Biochemist: Which surface does this nanobody cover on its target, metallo-beta-lactamase domain-containing protein 1 from Schistocephalus solidus?

Target: MYRFVCVRPGNANTSSDGIFSAECSISLILGAFNILFDPGSPWDGLLITKMLSDHGLKSSEVAFVVCSHPHIDHVGNLNFFPDATIVVGTEVTKHDELYQHPISYNNPFRIDDKVEIIFTPGHTESDVSLVVRDTEDYGTVVLTGDVFENEHDIGQPSLWMNNSINPALQDQSRKNLLKIADYIVPGHGAAFHVSDVSNII

Starting nanobody: QVQLVESGGGLVQPGGSLRLSCVDSRSISSRYSPNWYRQAPGKERELVAALSYTGDLFYADSVKGRFTISRDNAKNTVYLQMRDLKPEDTAVYYCNLKSDLGRFGLPWGQGTQVTVSS

A model of the two together, with the target as the first chain:
């Protein structure tokens, strides 16, 4: 049985000076395989290693590092995990092997019978989401990266549409994810229960 | 530095047509996805049309069937053809070019005013 651990809920803000700042959500999945989802920005390394240590883990015990898409705030700290299978969007590598069959609608990456990485494009051309079924406390947890920006983008679509390379395709991905998720971890906000936002859907 | 220049706005009667143009003074990459936004006074900027580089189309419900986004790569120009214009279409219209390489597209231009009055 897998357990979801929030390392950091994401955020995105524009300061009074007009400076845009963003921190992605960073998540850890613990179980038969330990999985780090969206390893943040370059300066998040100490946060990640401290959270691993707090759960009795070394970096070498993380089997998978999954970056939802290749934007700068979602792809940090990969050098700490040289023996992990590393996923960046649809691309999969372990050590110097680059897997020849990228993640696609017909080729999800199955880690085991409870855990898979699926193709959920639209924020970029190559977004993926991590699906973790039968978790200890949350049912099916789906970690979406920026396919869902935050909980409020359900009621205010401009929050995700303005950042979308393909709004029609992202809308399709969002609808598909809502059918399978009990709990969504968005890219730049706190995780939320799908039941808490079902009145707006 | 990329500069986006919108043009083709103006005053038009209800039911009329306008074609907006957006020109990048440098060459437009085929990997950019053009979008048209509009902003009416006192309202948030809203997405009205998008064209992905793979040809997927998006239109806001309020403009579907009346507006058409297109591009001419030979001219480095993006168009918004607007038909059957209504007073609620009155706004400043902006183009934006989005890239898969980062969170932000190219800088916004100054926009072009569309005014629909009876």
């Amino acid at each position: 049985m897998y357990r979801f651990v929030c390392v950091r809920p994401g955020n995105a803000n524009t300061s009074s000076d007009g400076i845009f700042s963003a921190e992605c959500s960073i998540s850890l999945i613990l179980g038969a395989f330990n999985i780090l989802f969206d390893p943040g920005s370059p300066w998040d390394g100490l946060l990640i290693t401290k959270m691993l240590s707090d759960h009795g883990l070394k970096s070498s015990e993380v089997a998978f590092v999954v970056c939802s898409h290749p934007h700068i705030d979602h792809v940090g700290n990969l050098n700490f995990f040289p023996d992990a299978t590393i996923v960046v969007g649809t691309e999969v590598t372990k050590h110097d092997e680059l897997y020849q069959h990228p993640i696609s609608y017909n080729n999800p990456f199955r880690i085991d019978d409870k855990v898979e990485i699926i193709f959920t494009p639209g924020h970029t051309e190559s977004d993926v989401s991590l699906v973790v079924r039968d978790t200890e406390d949350y049912g099916t947890v789906v970690l979406t990266g920026d396919v869902f920006e935050n909980e409020h983008d359900i009621g205010q679509p401009s929050l995700w549409m303005n950042n979308s390379i393909n709004p029609a395709l992202q809308d399709q991905s969002r609808k598909n994810l809502l059918k399978i998720a009990d709990y969504i971890v968005p890219g730049h906000g706190a995780a939320f229960h799908v039941s808490d936002v079902s009145n707006i859907i | 530095q990329v500069q986006l220049v919108e043009s083709g706005g103006g005053l038009v009667q209800p039911g009329g047509s306008l074609r907006l143009s957006c020109v990048d003074s440098r060459s437009i990459s085929s990997r950019y996805s053009p979008n048209w936004y509009r902003q009416a006074p006192g309202k948030e900027r809203e997405l009205v049309a998008a064209l992905s580089y793979t040809g997927d189309l998006f239109y806001a419900d309020s403009v579907k069937g009346r507006f058409t986004i297109s591009r001419d790569n030979a001219k480095n120009t993006v168009y918004l053809q607007m038909r059957d214009l209504k007073p609620e279409d009155t706004a400043v219209y902006y183009c934006n070019l989005k890239s898969d390489l980062g969170r932000f597209g190219l800088p916004w231009g100054q926009g072009t005013q569309v005014t629909v009055s009876s």

Structural biologist: Mainly the target's helix-and-loop stretch from Met161 to Pro167, plus loop residues His71, Thr124 and Glu125, strand residue Phe20 and nearby acidic side chains. All three binder CDRs and some framework take part; numbering is sequential along each chain. Every structure and outcome here is computed, not measured.

Biochemist: The first step gives the binder arginine in place of Tyr53 and histidine in place of Gly102. What happens?

Structural biologist: Tyr53, in CDR2, rests against target Glu125, while Gly102, in CDR3, grazes target His71. Predicted affinity rises, and this becomes the baseline. Arg53 forms a salt bridge with Glu125, whereas His102 finds no lasting partner. Charge pairing is the likely gain, though neither replacement is isolated.

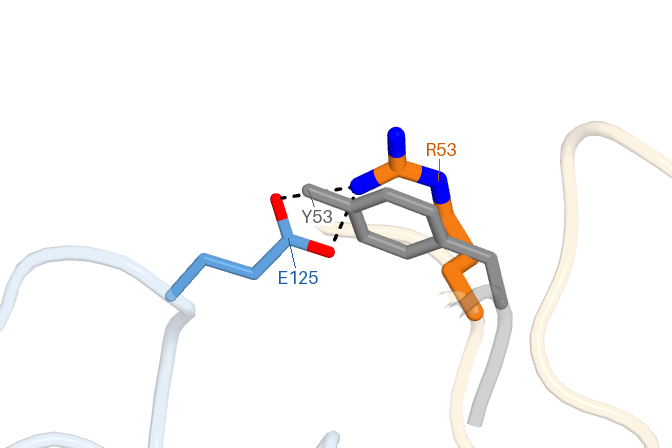
Arginine in place of Tyr53 beside target Glu125, with the old side chain gray, the new orange and target residues blue. These views use one predicted model apiece and draw its polar contacts as dashes; the description keeps to bonds found in a majority of the models.

Biochemist: What about tryptophan in place of Phe58, glutamate in place of Asp100, lysine in place of Arg103 and isoleucine in place of Phe104?

Structural biologist: Phe58 covers target Met161, Pro167 and Ala168; Asp100 meets target Thr124 and Glu125; Arg103 engages target His71 and Asp73; Phe104 touches target Phe20. The set is predicted to be harmless, without gain, so the baseline stays. Trp58 and Ile104 keep the same partners, Glu100 still meets Glu125, and Lys103 pairs with target Asp73 and Asp146. Each position's chemistry seems preserved.

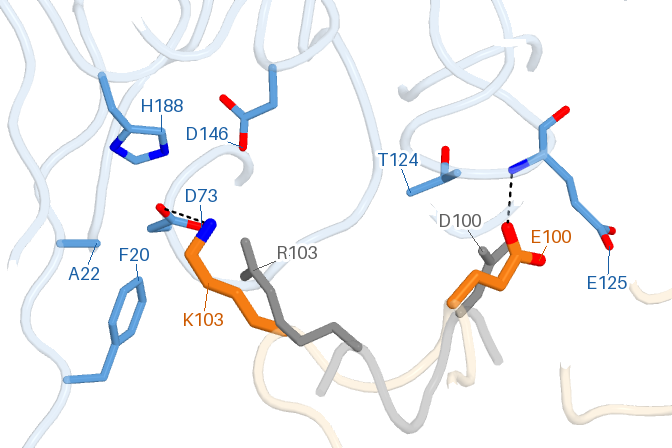
Lysine in place of Arg103 and glutamate in place of Asp100, with target Asp73, Glu125 and Asp146.

Biochemist: And threonine in place of Ser99, serine in place of Leu101, leucine in place of His102 and proline in place of Arg103?

Structural biologist: Ser99 brushes target Ile165, but only Arg103 has firm contacts. Predicted affinity falls sharply. Pro103 leans on target His71 without the hydrogen bond, and the salt bridge to target Asp73 disappears. Those losses may contribute, alongside a stiffer loop.

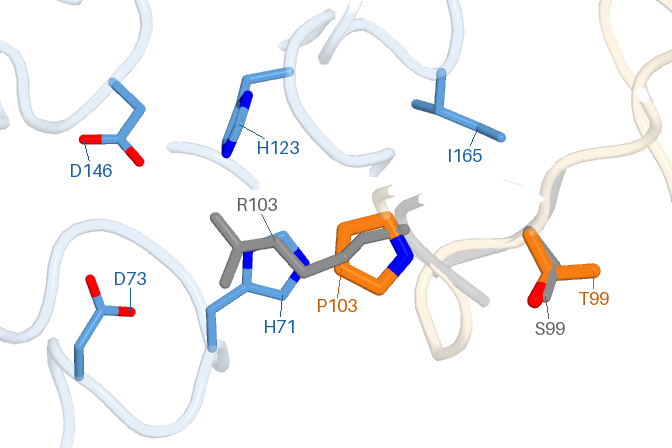
Proline in place of Arg103 and threonine in place of Ser99, with target His71, Asp73 and Ile165.

Biochemist: Next comes lysine in place of Arg53, aspartate in place of Phe58, glycine in place of Ser99 and asparagine in place of Asp100.

Structural biologist: Arg53 and Asp100 engage target Glu125, while Phe58 and Ser99 face the helix-and-loop stretch. This is predicted to be very harmful. No reliable bound arrangement emerges, so new contacts are unknown. Putting a charge against the nonpolar patch under Phe58 is one plausible cause.

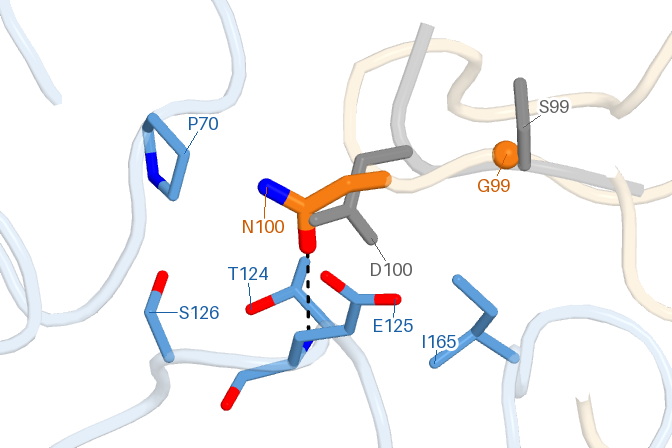
Asparagine in place of Asp100 and glycine in place of Ser99, with target Thr124, Glu125 and Ile165.

Biochemist: How about aspartate in place of Ser33 with lysine in place of Arg103?

Structural biologist: Ser33, in CDR1, hydrogen-bonds to the backbone of target Ile165; Arg103 holds target His71 and Asp73. Predicted affinity falls steeply, leaving no dependable pose. Lys103 is tolerated in the second step, so suspicion leans toward Asp33, whose carboxylate cannot donate a hydrogen bond as serine can.

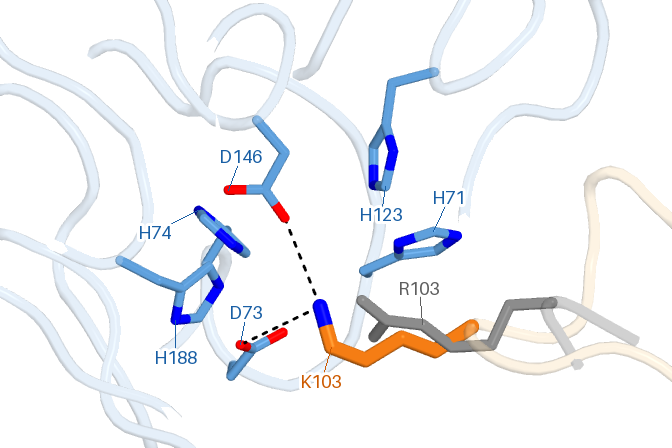
Lysine in place of Arg103, with target His71, Asp73 and Asp146.

Biochemist: What does glutamate in place of Asp100 do alone?

Structural biologist: Asp100 touches target Thr124 and bonds to the backbone of target Glu125, close to that residue's negative charge. The replacement is predicted to be helpful and enters the baseline. Glu100 keeps the bond and now lies against Glu125. Extra reach may ease the fit, but the like charges remain close.

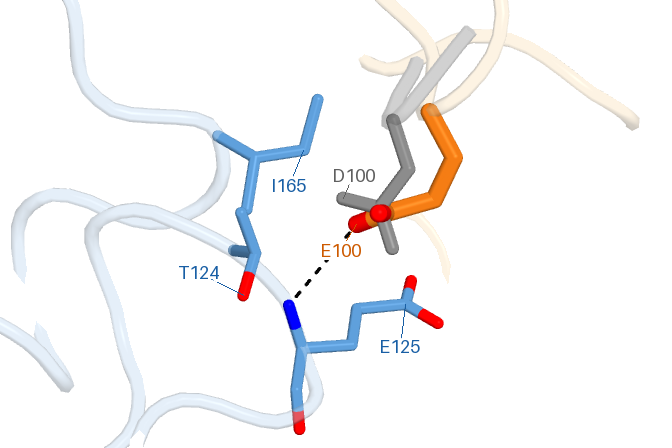
Glutamate in place of Asp100, with target Thr124, Glu125 and Ile165.

Biochemist: Now take aspartate in place of Ser33, glycine in place of Ala50, tyrosine in place of Phe58 and tryptophan in place of Phe104.

Structural biologist: Ser33 skims target Ile165, Ala50 and Phe58 share target Pro167, and Phe104 meets target Phe20. A large fall in predicted affinity follows, with no convincing complex. Asp33 is again suspect, although altered packing at either nonpolar patch could also matter.

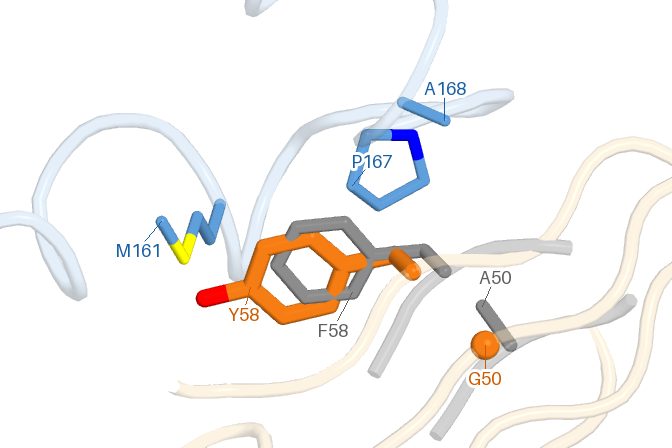
Tyrosine in place of Phe58 and glycine in place of Ala50, with target Met161, Pro167 and Ala168.

Biochemist: And lysine in place of Pro34, with aspartate in place of Glu100?

Structural biologist: Pro34 has no stable target contact, and Glu100 sits against target Glu125. Predicted affinity is essentially unchanged, so the baseline stands. Lys34 finds no partner, while Asp100 adds contacts with target Thr124 and His71. Since glutamate alone is favored, Lys34 may offset its removal.

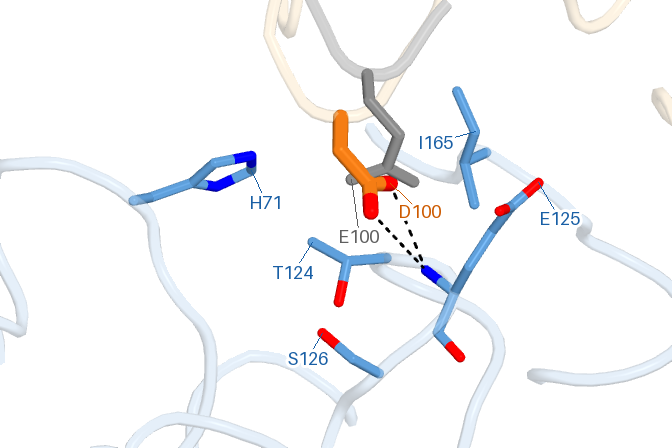
Aspartate in place of Glu100, with target His71, Thr124 and Glu125.

Biochemist: What follows from alanine in place of Leu57 and asparagine in place of Phe104?

Structural biologist: Leu57 only grazes target Ala168, whereas Phe104 lies against target Phe20. The pair is predicted to be severely harmful. Ala57 retains its glancing contact, but Asn104 lets go of Phe20, suggesting that this aromatic ring needs a hydrophobic partner.

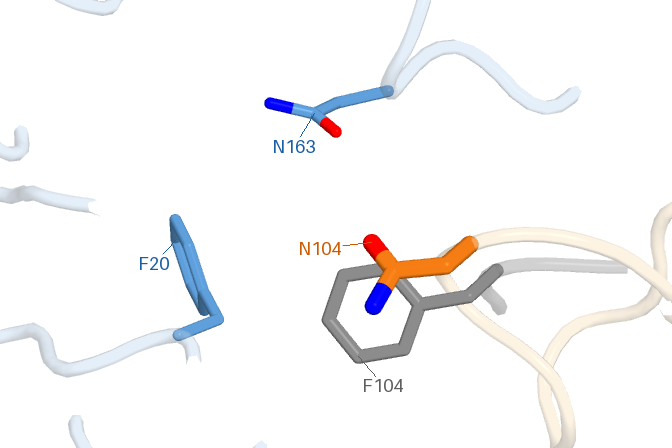
Asparagine in place of Phe104, with target Phe20 and Asn163.

Biochemist: Consider glycine in place of Ser33, lysine in place of Pro34, asparagine in place of Ser99 and aspartate in place of Glu100.

Structural biologist: Both serines brush target Ile165, Pro34 lacks a partner, and Glu100 meets target Glu125. Predicted affinity rises, and all four join the baseline. Gly33 and Lys34 make no lasting contact, Asn99 skims Ile165, and Asp100 regains target Thr124. Elsewhere, binder framework residues Tyr37, Arg45 and Leu47 gain contacts with target Asn162. As Lys34 with Asp100 is neutral, Gly33, Asn99 or both may help the binder settle differently.

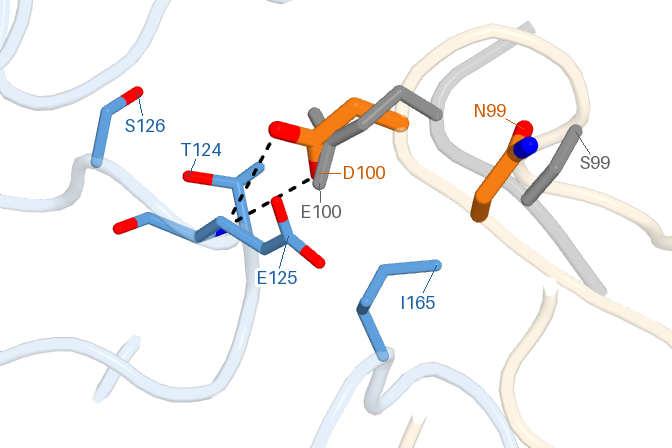
Aspartate in place of Glu100 and asparagine in place of Ser99, with target Thr124, Glu125 and Ile165.

Biochemist: How do histidine in place of Arg53 and tyrosine in place of Asp56 fare?

Structural biologist: Arg53 pairs with target Glu125, and Asp56 hydrogen-bonds to target Asn166. This step is predicted to be harmful. His53 trades the salt bridge for a hydrogen bond, Tyr56 rests on target Leu169, and binder Ser52 also loses Asn166. The new packing probably cannot repay those polar losses.

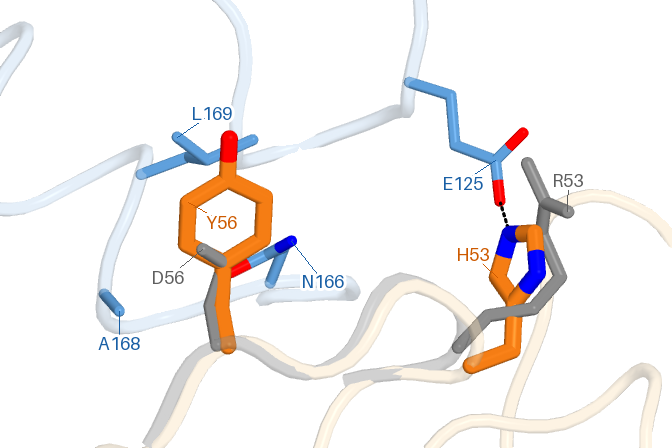
Tyrosine in place of Asp56 and histidine in place of Arg53, with target Glu125, Asn166 and Leu169.

Biochemist: What about leucine in place of Phe58 and tryptophan in place of Asn99?

Structural biologist: Phe58 now spans target Trp160, Met161, Pro167, Ala168 and Asp171; Asn99 hardly reaches target Ile165. Predicted affinity falls greatly, and the binder's placement becomes uncertain. Leucine may cover too little of that patch, or tryptophan may crowd CDR3.

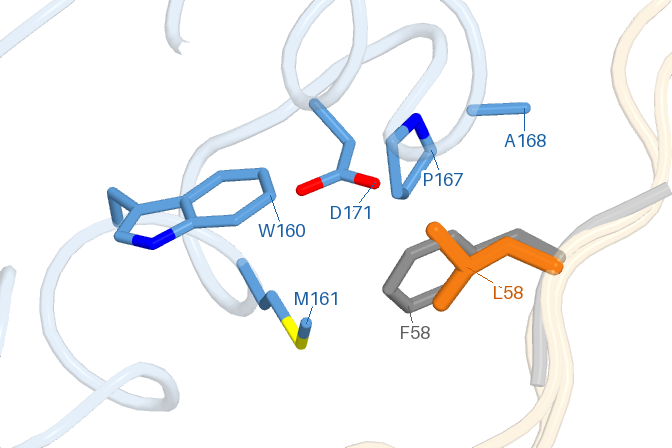
Leucine in place of Phe58, with target Trp160, Met161 and Pro167.

Biochemist: Then tyrosine in place of Arg53, isoleucine in place of Phe58, tyrosine in place of Asn99 and lysine in place of Arg103?

Structural biologist: The old residues face the target's Glu125, Pro167 patch, Ile165 and His71, respectively. The combination is predicted to be highly harmful, with no trustworthy pose. Losing both a salt bridge and the ring at 58 could explain it, as could bulk at 99.

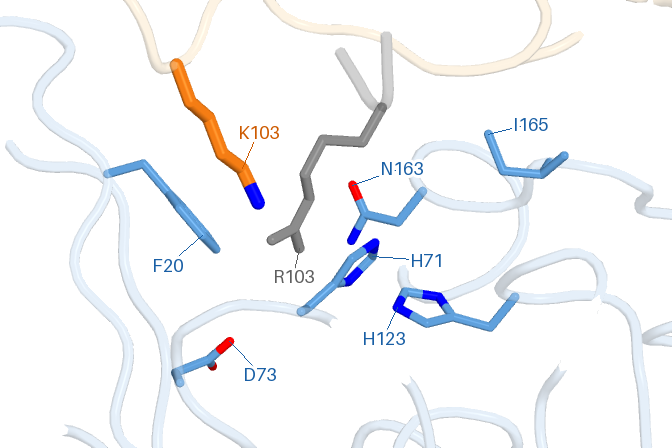
Lysine in place of Arg103, laid onto the baseline pose, with target Phe20, His71 and Asp73.

Biochemist: And serine in place of Asp56 with arginine in place of Phe104?

Structural biologist: Asp56 bonds to target Asn166, and Phe104 covers target Phe20. Predicted affinity falls a long way, and no clear binding mode remains. Arginine probably suits Phe20 poorly, though the shorter serine may also miss Asn166.

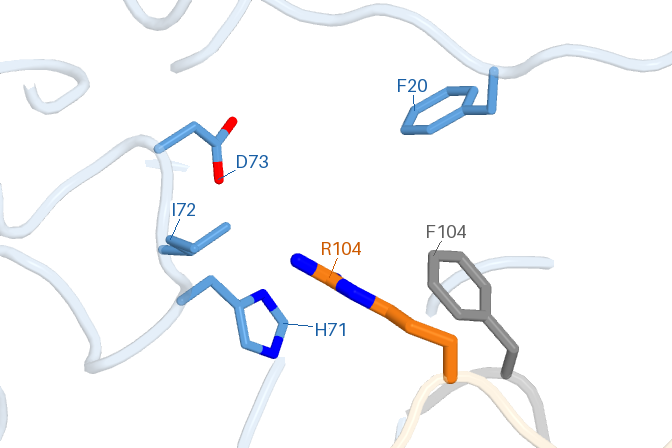
Arginine in place of Phe104, laid onto the baseline pose, with target Phe20 and His71.

Biochemist: What does serine in place of Leu101 do by itself?

Structural biologist: Leu101 makes no persistent contact with the target. The replacement is predicted to be harmful. Ser101 makes none either, so contacts do not explain this; leucine perhaps supports the shape of CDR3.

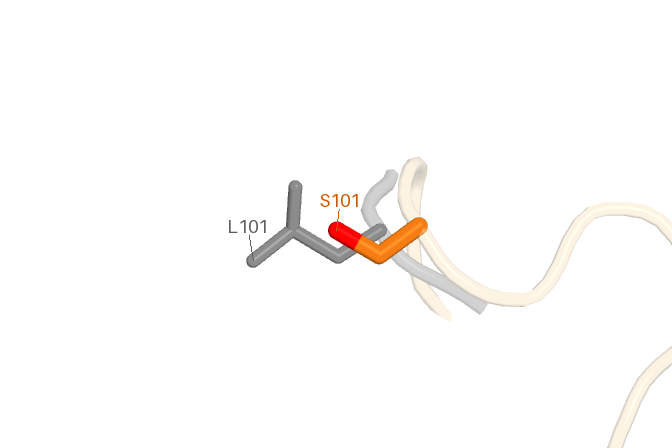
Serine in place of Leu101, with no target residue near enough to draw.

Biochemist: And glutamine in place of Phe58?

Structural biologist: That ring covers the patch around target Met161 and Pro167. Predicted affinity falls heavily, with no credible complex to inspect. This step isolates position 58, and suggests that a flexible polar amide cannot substitute for a broad nonpolar face.

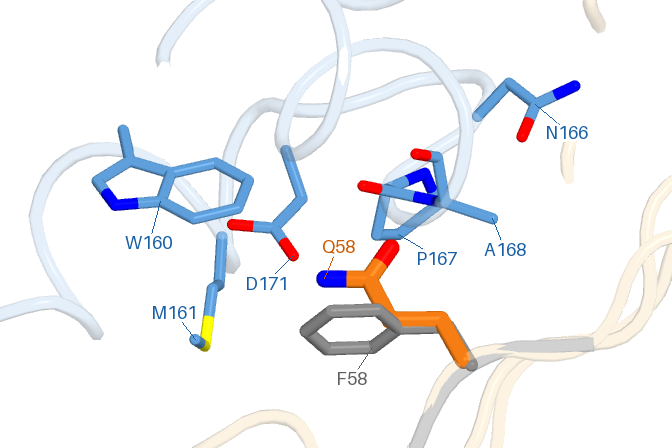
Glutamine in place of Phe58, laid onto the baseline pose, with target Trp160, Met161 and Pro167.

Biochemist: What of tyrosine in place of Ser52, alanine in place of Thr54, leucine in place of Phe58 and lysine in place of Arg103?

Structural biologist: Ser52 bonds to target Asn166, which Thr54 grazes; Phe58 covers its patch, and Arg103 bonds to target His71. Together they are predicted to be very harmful to replace, and the pose is unresolved. Crowding at Asn166 and loss of the ring at 58 are both plausible causes.

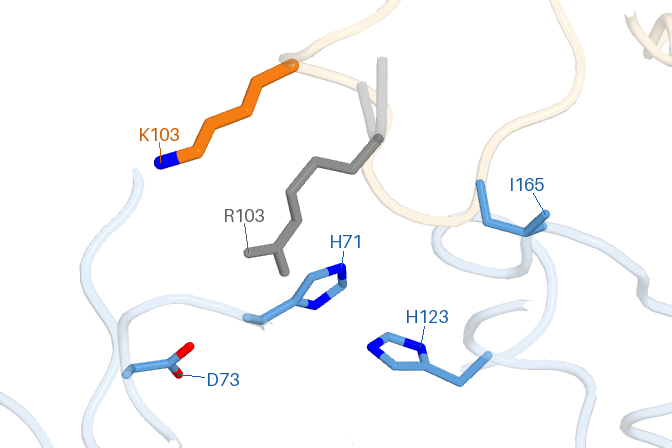
Lysine in place of Arg103, laid onto the baseline pose, with target His71, Asp73 and His123.

Biochemist: Which design comes out best overall?

Structural biologist: The baseline from the tenth step: QVQLVESGGGLVQPGGSLRLSCVDSRSISSRYGKNWYRQAPGKERELVAALSRTGDLFYADSVKGRFTISRDNAKNTVYLQMRDLKPEDTAVYYCNLKNDLHRFGLPWGQGTQVTVSS

It differs from the start by Gly33, Lys34, Arg53, Asn99 and His102, with position 100 back to aspartate. Its predicted affinity is far higher, and its interface is confidently modelled.

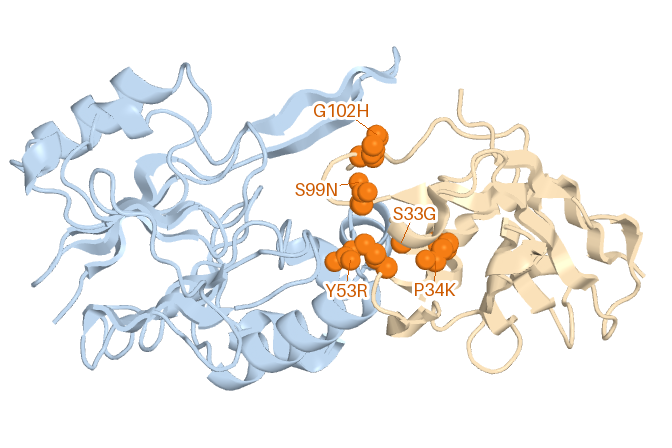
The final complex, with the target pale blue, the binder pale orange and side chains that differ from the start as orange spheres.

Biochemist: So what does this target want from a binder?

Structural biologist: The predictions favor two nonpolar anchors: an aromatic ring at binder position 58 over target Met161 and Pro167, and a hydrophobic side chain at 104 against target Phe20. Phenylalanine serves at both, with Trp58 and Ile104 tolerated in combination.

Around these, they favor Arg53 opposite target Glu125, an acidic residue at 100 bonding to that glutamate's backbone, and a positive residue at 103 near target His71 and Asp73. Compact, polar Ser52 and Asp56 hold target Asn166, while the binder's framework and Lys98 hold target Asn162.

They argue against polar side chains at either anchor and against serine at 101, despite that position's lack of contacts. Aspartate at 33, bulky rings at 99, aliphatic residues at 58 and proline at 103 also look unfavorable, though each appears only alongside other replacements.